Nanobody design against a bacterial DUF433 domain-containing protein

The target is a bacterial DUF433 domain-containing protein, with this sequence: MEHKRIDVNPGIMFGKPIIKGTRITVEHILRKLAGGMTADEIIKDHPHLKPEDIFAAERFAADYLAQEEIVFASGSKL

The starting nanobody, numbered sequentially like the target, is: QVKLEESGGGLVQAGGSLRLSCAASGSIFSIDFMGWFRQAPGKEREFVADIALSDGSTYYADSVKGRFTIYRDNYKNTVYLQMNSLKPEDTAVYYCNAQDFSNYKTYWGQGTQVTVSS

The predicted pose of the binder on its target:
């Protein structure tokens, strides 16, 4: 599955999946959601994120749990 | 809780320089990143720059790359934004931002006005 808004960079957050063009990890977004934050509240905390970035984090996690082949924005594979 | 206090804003002519400061106090040991956002009238708040407190690595918005430099003072829990070659488009309220990755918390300062006249 392609994840055009998700990237990995070994020099950023130890290579954890991030929202492309930011230092915000997919994990960070999911933890805020799990803590009861809405997408709008997360964007207030991280104003350079868009609603599409929140959806992208959720889809990445779903595909990861389903053991789908994951292709990052850079073209590299998980 | 973390409190952020910005200073250093003001009026400057195009081509000039300013240095913004953001001092952090309170429960600061879990802060992972400090940085700056800005908001011009009628626009959304946009990312400017940040610095990772663990290793000093920096990240810049394309619009300020090469003109702005973010750095920290190891002794004062203070982050600076050196703004050079200022343009009228840099006019905004600049907000200090801190990210606590361990507790998933975000902190904002009250903002400092930067006005660049042509």

All structures here are computed, and designs are judged by predicted interface scores, with no affinity measured.

The first design, A52P/Y104M/T106D, ranks worse than the starting nanobody, which remains the current lead. In the binder's CDR3, Tyr104 rests against target His28, Arg31 and Lys32 and hydrogen-bonds to Arg31, while Thr106 lies against target Asp45. Ala52 in CDR2 only grazes target Arg23. The variant has no reliable pose. Losing the tyrosine, placing an acid beside Asp45 and constraining CDR2 with proline are all plausible costs.

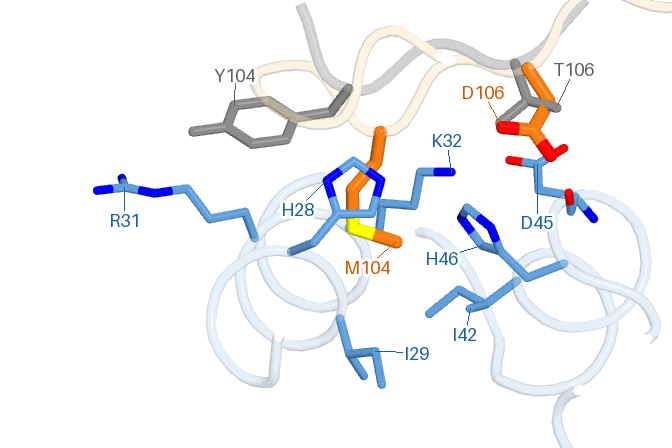
Y104M and T106D laid onto the earlier pose near target His28, Arg31, Lys32 and Asp45, with old side chains gray, new ones orange and target residues blue. These views use one predicted model apiece and draw its polar contacts as dashes; the text counts only contacts that most of the models share.

With T58W/Y59Q/T106R, computed binding is about level, and the swaps are not kept. In CDR2, position 58 stays marginal, and Gln59 touches target Arg23 but lacks the tyrosine's contacts with Gly21 and Thr22. Binder Arg106 forms a salt bridge with target Asp45 and reaches Met37. The pose shifts: binder Phe33 moves from target Met13 to His28, binder Phe37 leaves Pro47 and His48 for Asp45, and binder Glu44 pairs with target Lys44. Gains and losses may cancel.

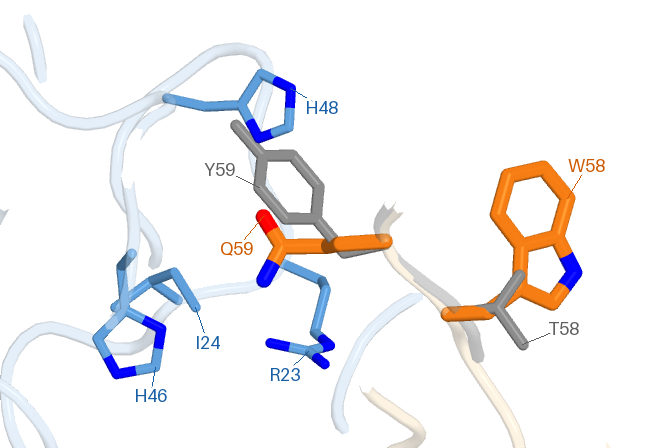
Y59Q and T58W near target Arg23, Ile24, His46 and His48, with the old binder laid onto the new pose.

Y104R alone makes the modelled interface deteriorate sharply. The variant cannot be placed with confidence, so the explanation is an inference from the tyrosine's surroundings. An aromatic ring can lie against target His28 and the hydrocarbon stems of Arg31 and Lys32, whereas arginine gives up that ring and brings positive charge to an already basic stretch of helix.

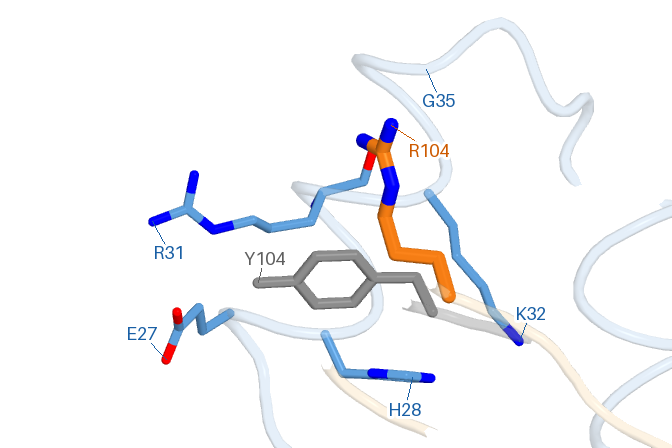
Y104R laid onto the earlier pose beside target Glu27, His28, Arg31 and Lys32.

The pair S57M/T106S is expected to reduce affinity. In the current lead, CDR2 Ser57 hydrogen-bonds to target Arg23 through both backbone and side chain. Methionine lacks the hydroxyl, and serine at binder position 106 offers less surface to target Asp45 than threonine does. No dependable pose emerges, and either swap could be responsible.

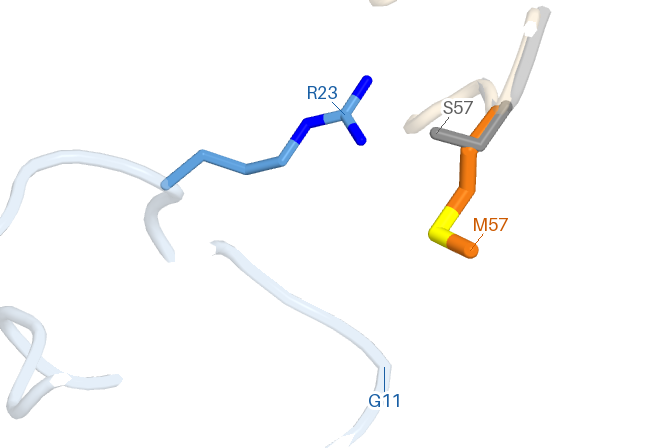
S57M superimposed on the earlier pose near target Gly11 and Arg23.

T58S/Y104W/T106R is inferior by the score. Binder Thr58 has little contact to lose, which points toward the CDR3 swaps. Tryptophan keeps an aromatic ring at 104 but may fit poorly against target His28, Arg31 and Lys32. Arg106 has already appeared in a design that held level, so Trp104 is the likelier cause, though there is no trustworthy pose to confirm it.

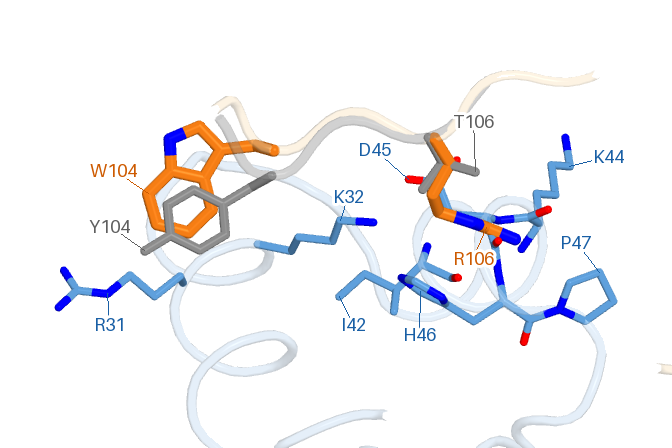
Y104W and T106R laid onto the earlier pose near target Arg31, Lys32, Lys44 and Asp45.

A52K leaves the ranking essentially unchanged and is set aside. Where the binder's alanine brushes target Arg23, the longer lysine also skims Met13 and Phe14 without settling against any of them. This CDR2 position seems to have room for a larger side chain, but a flexible, charged one brings no evident benefit.

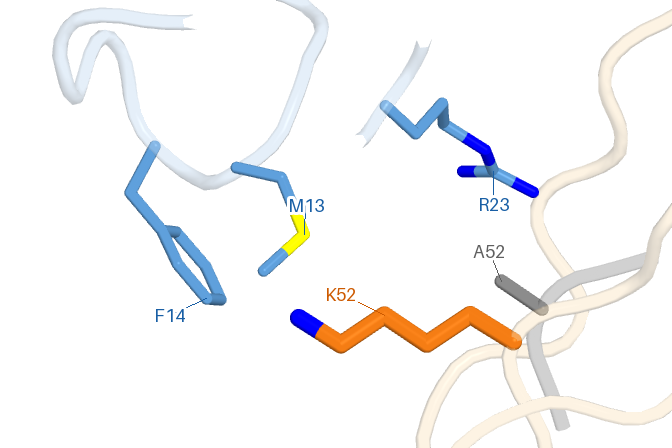
A52K beside target Met13, Phe14 and Arg23.

For F101N, computed binding also holds steady, and Phe101 stays. This CDR3 ring lies against target Met13 and His28, while asparagine keeps only the His28 contact. In the starting nanobody, at least, a small polar residue can stand in here, and the contact with Met13 appears dispensable.

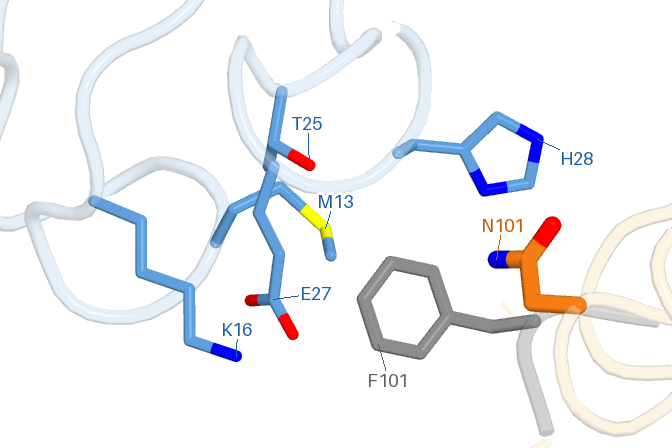
F101N with target Met13, Thr25, Glu27 and His28.

Combining S57I/Y59F/Y104K sends computed binding far down. Each swap removes a binder hydroxyl from a residue that hydrogen-bonds to the target: Ser57 to Arg23, Tyr59 to the Gly21 backbone, and Tyr104 to Arg31. The variant finds no convincing pose. Lys104 puts positive charge by the basic helix, as Y104R does, which could account for much of the drop, but the swaps are not separated here.

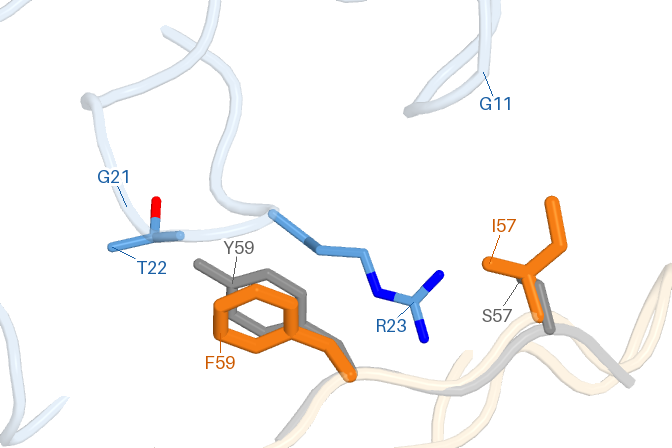
Y59F and S57I overlaid on the earlier pose near target Gly21, Thr22 and Arg23.

S57T ranks about even with the current lead and is not adopted. Binder Thr57 reproduces the serine's backbone and side-chain hydrogen bonds to target Arg23. The hydroxyl survives, and the added methyl group seems to be accommodated without contributing anything.

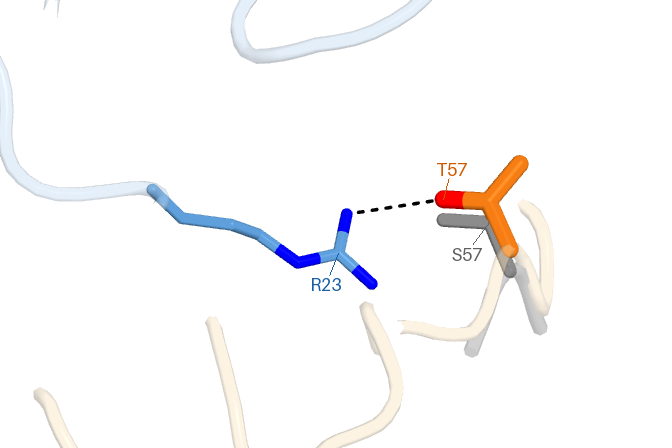
S57T next to target Arg23.

With S30I/F33L/A52L, the modelled interface improves, and all three swaps pass into the current lead. In CDR2, Leu52 settles against target Phe14, a hydrophobic contact that alanine does not make. In CDR1, Leu33 gives up the phenylalanine's packing on target Met13 and Arg23 and only brushes the latter, while position 30 has no steady contact before or after. The Phe14 contact is the visible gain, but no swap can be credited alone.

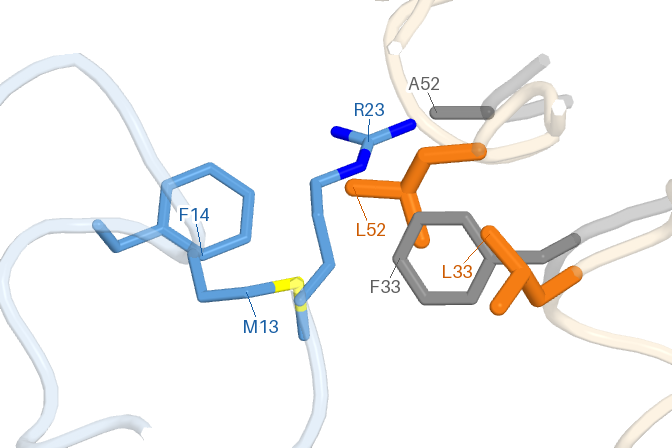
F33L and A52L near target Met13, Phe14 and Arg23.

Made on this new lead, S54A/Y59D scores about the same and is dropped. Binder position 54 loses a faint touch on target Phe14. Asp59 only skirts target Gly21 and Arg23, without the tyrosine's hydrogen bond or close packing. Elsewhere, binder Leu52 comes off Phe14, while Gln99 gains a hydrogen bond to the backbone of target Asp45. That bond may compensate, or the lost contacts may be worth less than they look.

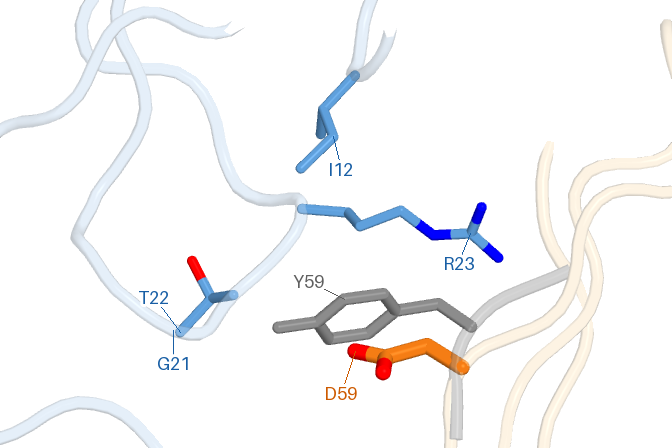
Y59D near target Ile12, Gly21, Thr22 and Arg23.

Computed binding goes down with L52I/Y59R. Binder Ile52 lies against target Arg23 in place of Phe14. Arg59 preserves the hydrogen bond to the target's Gly21 backbone and the contacts with Thr22 and Arg23, but sets its positive charge close to that of Arg23. Repulsion is a reasonable explanation, possibly compounded by the change at 52. A new hydrogen bond from binder Tyr104 to target Glu27 does not make up the difference.

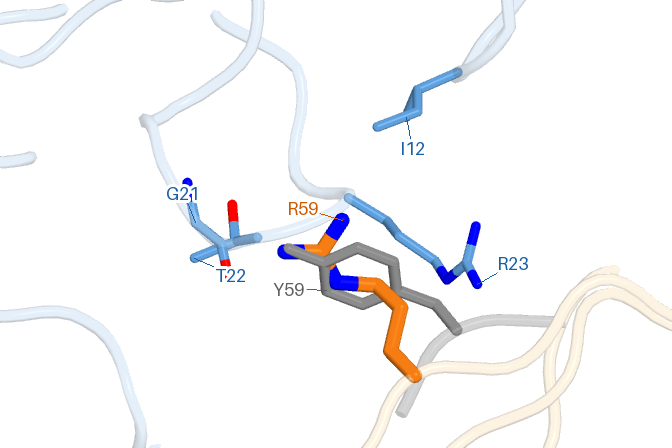
Y59R beside target Ile12, Gly21, Thr22 and Arg23.

The design S57R/F101Y ranks worse than the current lead. Binder Arg57 keeps the backbone hydrogen bond to target Arg23, but its side chain bonds to the backbone of target Gly11 instead of to Arg23. Binder Tyr101 touches target Met13 and His28, where Phe101 in this lead touches only Met13. The contacts do not clearly explain the decline, though replacing a hydroxyl with a positive group near Arg23 may contribute.

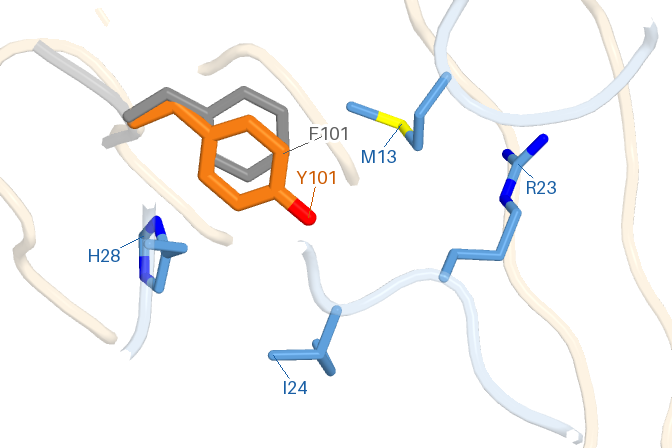
F101Y with target Met13, Arg23, Ile24 and His28.

F29S makes no appreciable difference to the score and is not carried forward. Neither phenylalanine nor serine at this CDR1 position has a lasting contact with the target, which is consistent with so large a chemical change having so little effect on the interface.

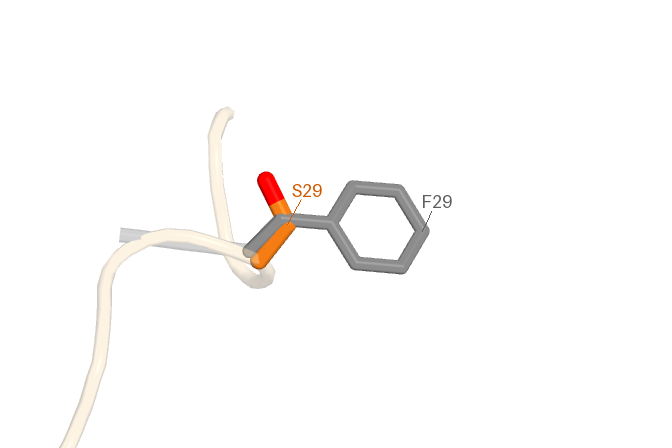
F29S, with no target residue close enough to be drawn.

Q99Y/T106V is expected to enhance affinity, and it becomes the current lead. In CDR3, Gln99 only hovers near target His28, Lys32, Asp45 and His46. Tyr99 packs against His28, Lys32 and His46 and hydrogen-bonds to His28, so its rigid ring seems to fill a space that glutamine occupies loosely. Binder Val106 stays against target Asp45 but loses the hydrogen bond that Thr106 makes to Lys32 in the preceding lead. The contacts point to Tyr99, although neither swap is tested alone.

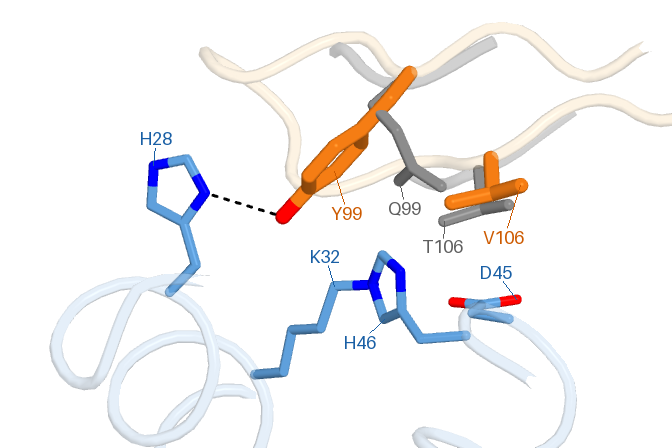
Q99Y and T106V among target His28, Lys32, Asp45 and His46.

The single swap Y59I is superior by the score and joins the current lead. Binder Ile59 gives up the tyrosine's hydrogen bond to target Gly21 and its packing on Gly21 and Thr22, but stays against Arg23 and reaches Ile12. Binder Leu33 and Asp50 now pack on Arg23 as well, while Leu52 leaves target Phe14. A compact hydrophobic side chain probably suits Ile12 and lets its neighbors close around Arg23, outweighing the lost bond.

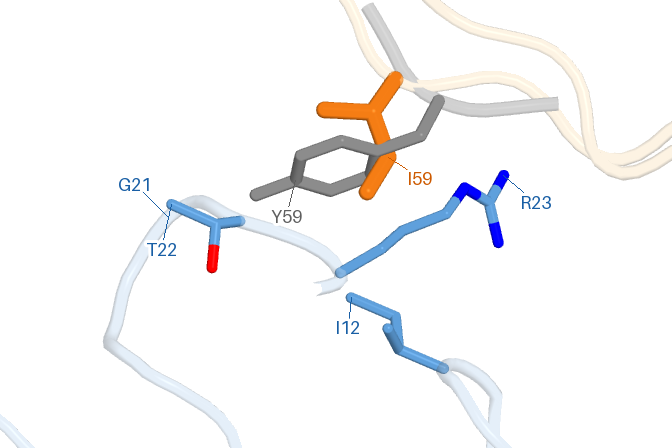
Y59I with target Ile12, Gly21, Thr22 and Arg23.

Under D50E/I59V/F101Y, the modelled interface deteriorates severely. In the current lead, CDR2 Asp50 forms a salt bridge with target Arg23, and glutamate's extra carbon could misplace the charge. Valine shortens the binder side chain that reaches target Ile12, and Tyr101 adds a hydroxyl near target Met13 and His28. Each swap looks conservative, yet together they leave no reliable pose, and the cause cannot be assigned.

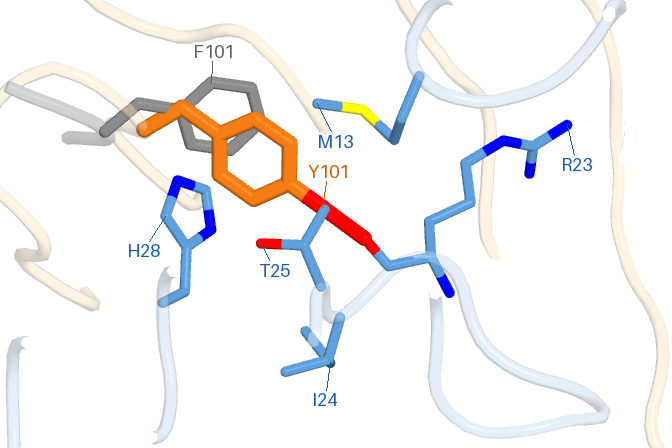
F101Y near target Met13, Arg23, Thr25 and His28.

F101L ranks far worse than the current lead. Binder Leu101 still lies against target Met13 and His28, just as phenylalanine does, so the contacts do not explain the loss. Since asparagine is tolerated here in the starting nanobody, a ring is not a universal requirement. Leucine's branched shape may fit badly, or the position may have become more demanding after the intervening swaps.

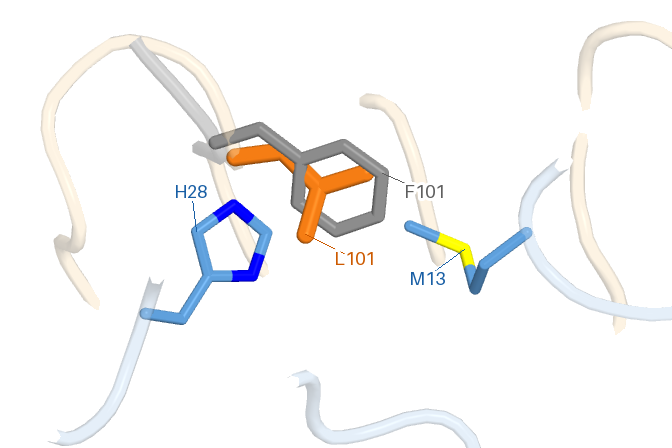
F101L beside target Met13 and His28.

The best design overall carries S30I/F33L/A52L/Y59I/Q99Y/T106V. It ranks far better than the starting nanobody, and its interface is predicted with moderate confidence.

Its sequence is: QVKLEESGGGLVQAGGSLRLSCAASGSIFIIDLMGWFRQAPGKEREFVADILLSDGSTIYADSVKGRFTIYRDNYKNTVYLQMNSLKPEDTAVYYCNAYDFSNYKVYWGQGTQVTVSS

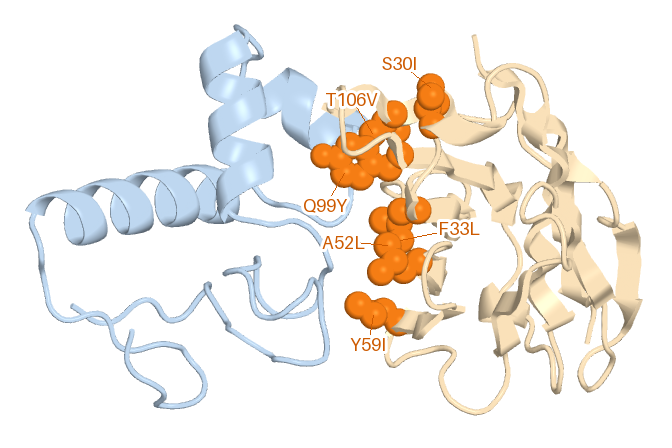
The whole final complex, with the target pale blue, the binder pale orange and the side chains that differ from the start as orange spheres.

Against this target, the predictions favor a binder that surrounds target Arg23. Binder Asp50 supplies the counter-charge, a small hydroxyl residue at 57, serine or threonine, supplies hydrogen bonds, and Leu33 and Ile59 supply packing. Ile59, which also reaches target Ile12, is the only gain shown by a single swap. Ile30 and Leu52 come with an improved design, but neither holds a steady contact in the final model.

Along the target helix bearing His28, Arg31 and Lys32, the predictions favor uncharged aromatic residues in CDR3: Tyr99 against His28, Lys32 and nearby His46, Phe101 against His28 and Met13, and Tyr104 against His28, Arg31 and Lys32. Binder Val106 covers target Asp45. Framework residues Phe37, Arg45, Phe47 and Trp108 cover the target's Pro47 and His48 loop, though their preferences are untested.

The predictions disfavor positive charge at binder position 104 most clearly, along with leucine at 101 in the best design. Evidence from combined swaps also argues, less firmly, against arginine at 57 or 59, hydrophobic residues at 57, methionine or tryptophan at 104, and changing Asp50, Ile59 and Phe101 together, even conservatively.